Q: What surface does this minibinder cover on its target, a bacterial CopZ zinc binding domain-containing protein?

The target is: MPRAACPQCGAIGRIVSSVTLEAMLKPEAKARRGGGPYHFCKTPECPVVYYPEDGTAPFDTGDVRVTVFQKSTDPERLVCYCFEHRVSEIEAEVARTGTSKVPDEIAEKCRLGLEHCEDANPQGSCCLGNVRQVVRAAQARRAGGEAPAPAAPAEVEPESCCCGPAHCELPAPAE

The starting binder is: GRRRRLMRKLALLAIAIEYEIKKGLDLARHILKVLRKFGIDINDPDVREFLREQKEKYGNDAFEEVLRQ

A: It mainly covers target C110 to D119, where exposed backbone, leucines and acidic side chains lie together, plus the loop from C82 to E84 and part of the C-terminal tail. The binder meets them with its first two helices and the connecting loop. All structures and changes in binding described here are predictions rather than measurements.

Q: What does K23E+K37R do to the starting binder?

A: It ranks worse. Binder K23, on helix 1, forms a salt bridge with target E84, and binder K37, on helix 2, forms one with target E115. The mutant has no reliable pose. Repulsion between E23 and the target's E84 is plausible, but the edits cannot be judged separately.

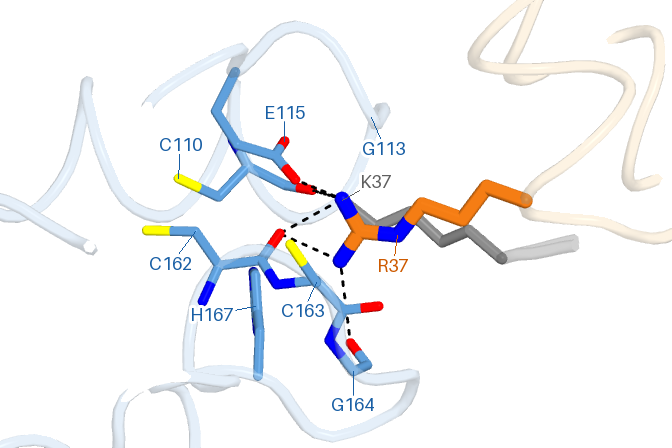
K37R near target C110, G113 and E115, with the old side chain gray, the new one orange and target residues blue. In every panel, a dashed line is a polar contact in that particular model; the text goes by what most predictions agree on, which may be fewer bonds.

Q: What about K23P+F38Y?

A: Predicted affinity is lower, and the binder's placement becomes uncertain. Proline cannot make K23's salt bridge and may distort helix 1. Tyrosine adds a hydroxyl where F38, on helix 2, rests against the target's nonpolar L112 and L170. Either could contribute.

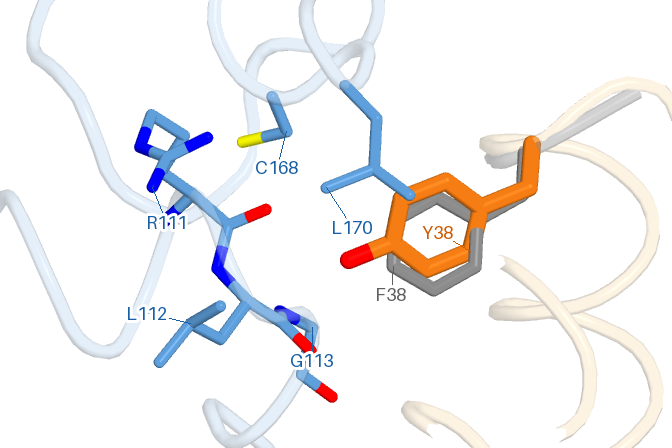
F38Y overlaid on the earlier pose, near target L112 and L170.

Q: And H30N?

A: It is computed to be unfavorable. Binder H30, on helix 2, only grazes target G113 to H116, and the mutant has no dependable pose, so the contacts leave this unexplained.

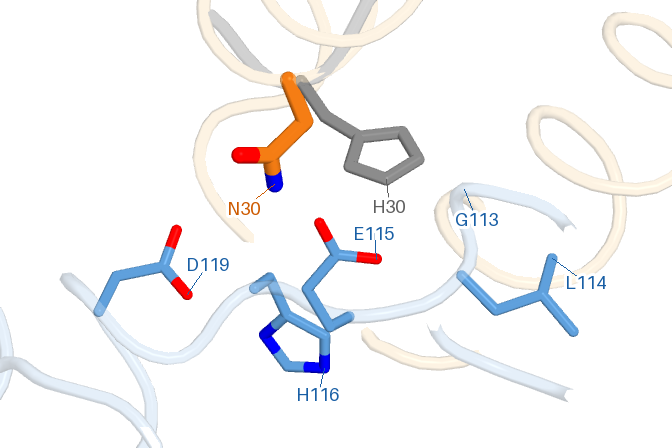
H30N overlaid on the earlier pose, near target E115, H116 and D119.

Q: How does R8Q fare?

A: It ranks worse. Binder R8, early in helix 1, lies against target P173. The shorter glutamine may not reach the tail as well, though the modelled complex is too uncertain to tell.

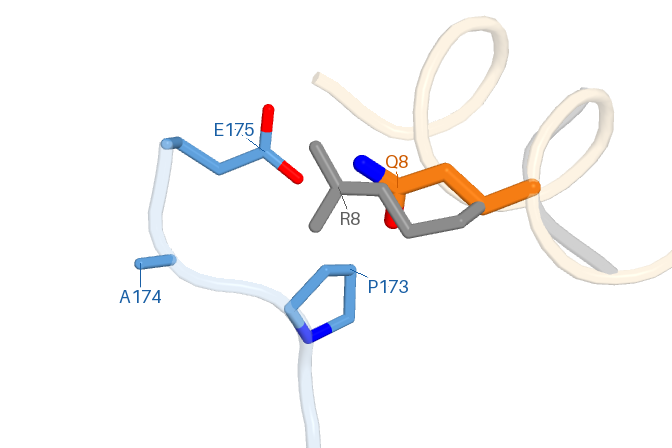
R8Q overlaid on the earlier pose, near target P173, A174 and E175.

Q: What happens with R5T+K23N?

A: Predicted affinity is lower, with no settled pose. On binder helix 1, R5 only brushes target E175, whereas K23 pairs with target E84 and hydrogen bonds to the target's C82 backbone. Removing two positive charges near acidic residues may be the cost.

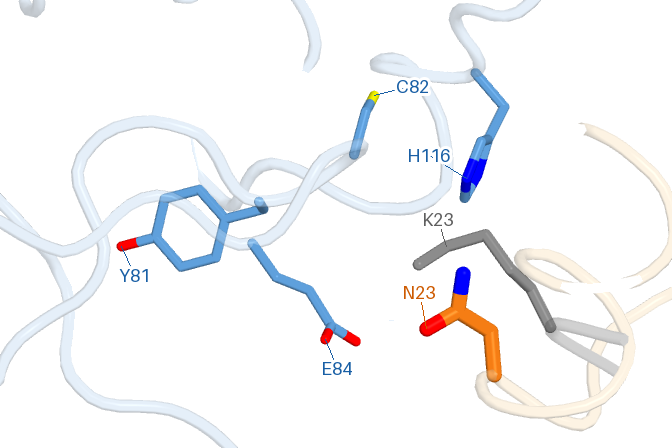
K23N near target C82, E84 and H116.

Q: And L25E?

A: The edit is computed to be unfavorable. L25, in the binder's connecting loop, leans on target H116. The mutant cannot be placed reliably, but a charged side chain probably suits that packing role poorly.

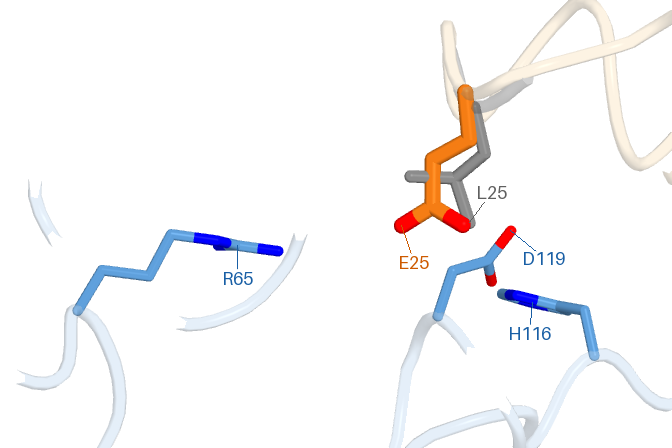
L25E overlaid on the earlier pose, near target R65, H116 and D119.

Q: What does K33R do?

A: It ranks better and replaces the start as the running best. On binder helix 2, lysine forms a salt bridge with target E115 and hydrogen bonds to its backbone. Arginine keeps both and adds a bond to the target's G113 backbone, probably because its broad guanidinium group donates in several directions. Binder H30 also gains packing with target H116 and a hydrogen bond to target D119, while binder K37 settles against target E115.

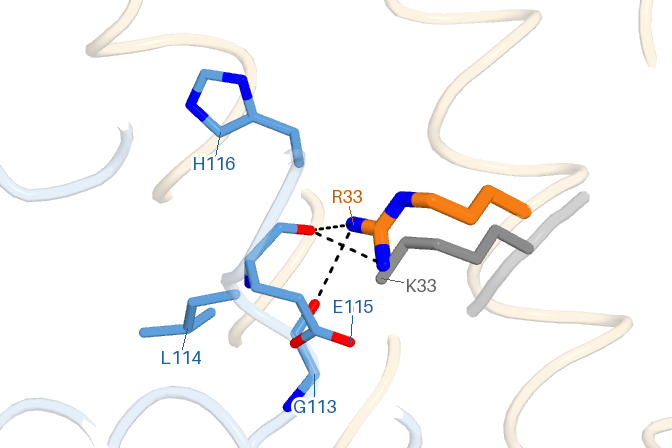
K33R near target G113, L114, E115 and H116.

Q: How about R33Y+F38M?

A: Predicted affinity is far lower, and no trustworthy pose emerges. Tyrosine lacks the charge to pair with target E115, and methionine replaces a ring that now touches target G113. Losing arginine's bonds is a likely cause, though it is not isolated.

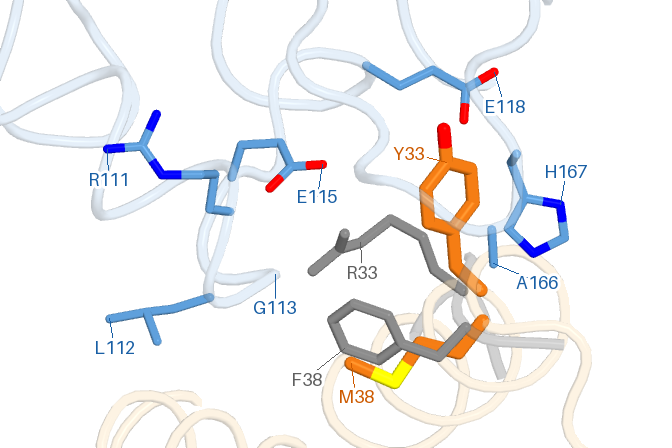
R33Y+F38M overlaid on the earlier pose, near target L112, G113 and E115.

Q: And R36Y+F38M?

A: This mutant ranks far worse and has no clear placement. Binder R36, on helix 2, has no lasting target contact, while F38 meets target G113. The lost ring, the lost positive charge or both could matter.

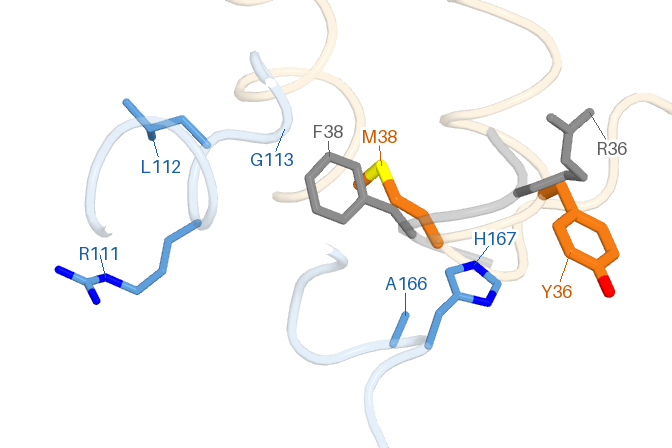
R36Y+F38M overlaid on the earlier pose, near target R111, L112 and G113.

Q: What is the result of E56K?

A: It is computed to be strongly unfavorable. Binder E56 sits on helix 3 without a steady partner on the target, and the mutant's pose is unresolved. The contacts offer no explanation.

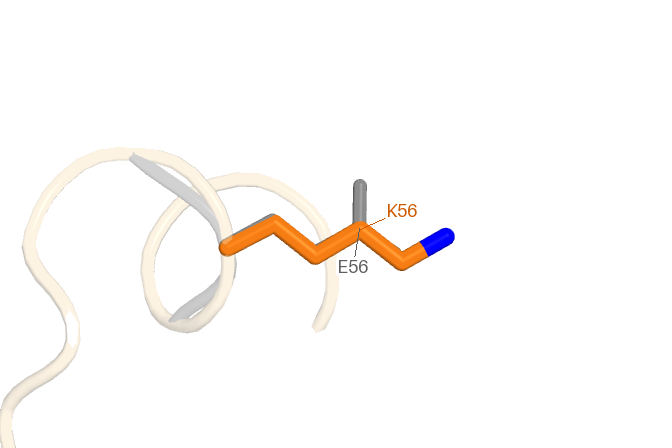
E56K overlaid on the earlier pose, with no target residue close enough to draw.

Q: What about R29M+R33K?

A: Predicted affinity is much lower, with no reliable pose. Methionine cannot keep the salt bridge from R29, on binder helix 2, to target D119. Returning to K33 presumably also gives up the bond to the target's G113 backbone.

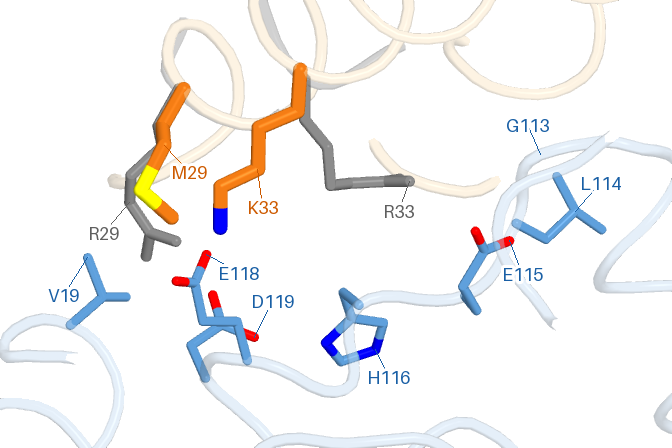
R29M+R33K overlaid on the earlier pose, near target G113, E115 and D119.

Q: And Y19I+R33P?

A: It ranks far worse. Binder Y19, on helix 1, hydrogen bonds to the target's C82 backbone and lies against its F83 and L114. Isoleucine has no hydroxyl or ring, while proline removes arginine's bonding groups and may kink helix 2. With the pose uncertain, these remain possible causes.

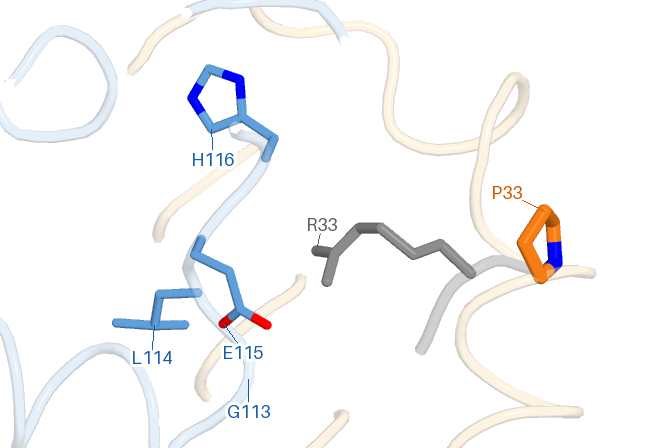
R33P overlaid on the earlier pose, near target G113, L114 and E115.

Q: How does R33K+F38R compare?

A: The pair is computed to be highly unfavorable, and the binder has no definite placement. Both original residues contact target G113. Lysine may lose that backbone bond, and the new arginine may be poorly tolerated near the target's positive R111.

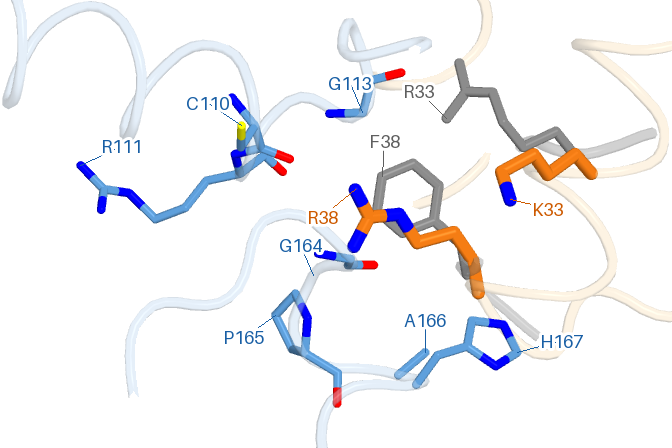
R33K+F38R overlaid on the earlier pose, near target C110, R111 and G113.

Q: What does E20F do?

A: Predicted affinity is far higher, making this the running best, with K33R retained. Binder E20, on helix 1, has no stable contact, and in the starting design it lies near the like charge of target D119. Phenylalanine packs against target L114, so the gain plausibly comes from covering a nonpolar side chain and shedding an unhelpful charge.

The packing shifts too. Binder R33 and V34 settle against target E115 and G113, respectively, while binder Y19, K37 and F38 lose packing with target F83, E115 and G113.

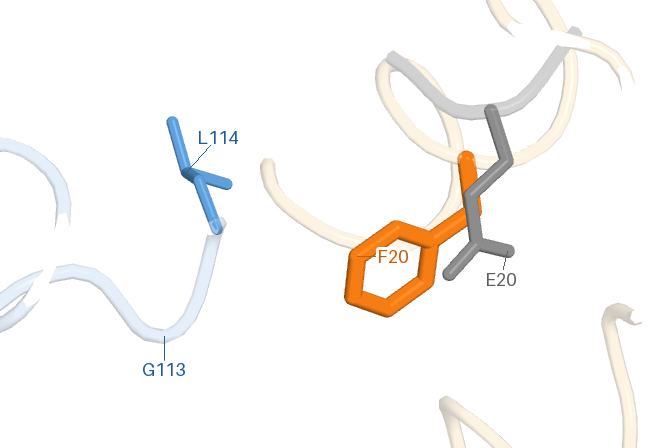
E20F near target G113 and L114.

Q: And H30R+F38W?

A: It ranks much worse. Binder R30 still touches target H116 but lacks histidine's hydrogen bond to target D119, and W38 reaches target L170. Binder R33 loses both backbone bonds, and V34 leaves target G113. The larger side chains may push helix 2 out of position.

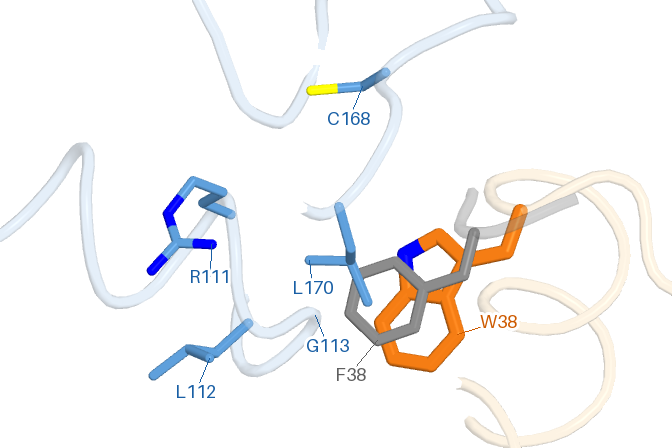
F38W near target L112, G113 and L170.

Q: What happens with K37F?

A: It is computed to be strongly unfavorable. Lysine hydrogen bonds to the target's C110 backbone, touches its G113 and pairs with its E115. Phenylalanine offers only packing, against target R111 and G113. Binder F38 gains target L112, but binder R33 and V34 lose packing. Nonpolar contact apparently cannot replace the polar bonds here.

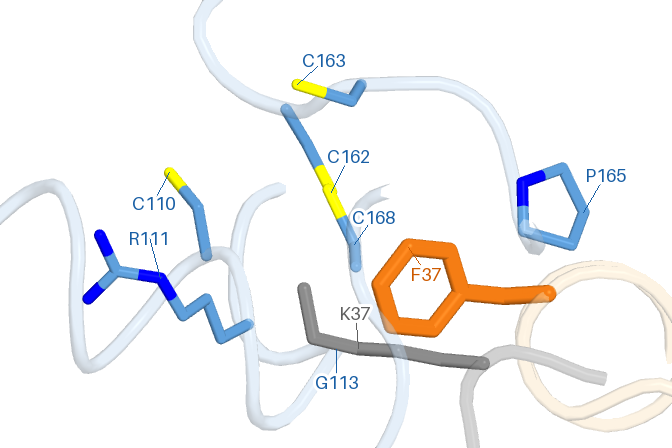
K37F near target C110, R111 and G113.

Q: How about F38S?

A: Predicted affinity is far lower. Binder F38 only skims target R111 to G113, serine makes no lasting contact, and binder K37 loses its packing with target G113. These small changes hardly explain the drop, though the ring may help position its neighbors.

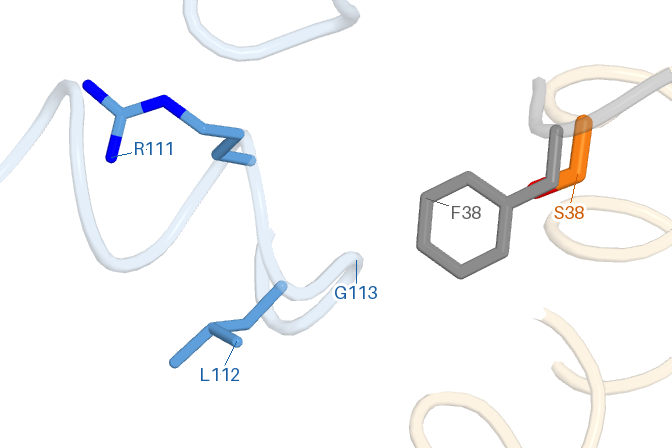
F38S near target R111, L112 and G113.

Q: And D26N+H30N?

A: This mutant ranks better and becomes the running best. Binder position 26, in the loop, has no steady target contact before or after. N30 gives up histidine's packing with target H116 and its bond to target D119, so these contacts do not explain the gain. Removing a negative charge may help against an acidic surface. However, H30N alone ranks worse in the starting design, and the difference could reflect either D26N or the edits carried forward.

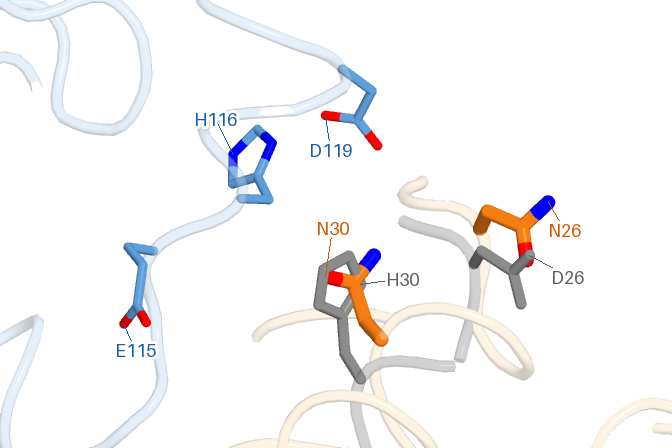
D26N+H30N near target E115, H116 and D119.

Q: Which design is best overall?

A: The one carrying E20F+D26N+H30N+K33R, which ranks far better than the start and has a confidently predicted interface.

Its sequence is: GRRRRLMRKLALLAIAIEYFIKKGLNLARNILRVLRKFGIDINDPDVREFLREQKEKYGNDAFEEVLRQ

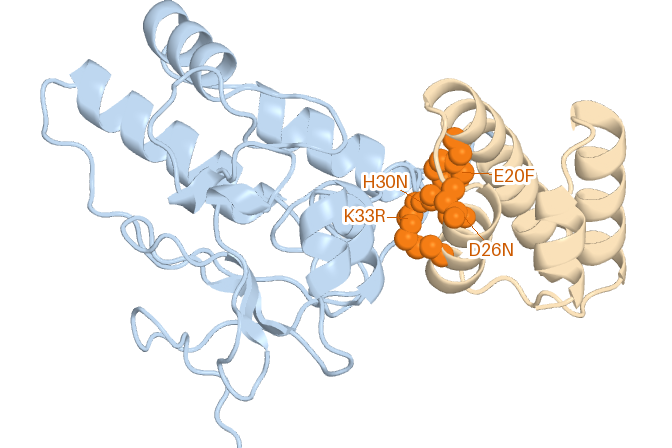
The final complex, with the target pale blue, the binder pale orange and side chains that differ from the start as orange spheres.

Q: What does this target want from a binder?

A: The predictions favor positive hydrogen bond donors on helix 2 and nonpolar packing from helix 1. The clearest cases are binder R33 and K37, which pair with target E115 and bond to nearby backbone, and binder F20, which joins Y19 against target L114. Single edits also support keeping binder L25 against target H116, R8 by the target's tail, and F38 despite its light contact. Binder K23 and R29 pair with target E84 and D119, though their support comes only from combined edits, as does that for N26 and N30.

The predictions disfavor mutants that put acids at binder positions 23 or 25, place proline in the contacting helices, or trade salt bridges for aromatic rings. Every mutant replacing F38 also ranks worse, as does E56K, so a binder position with little target contact is not necessarily free to change.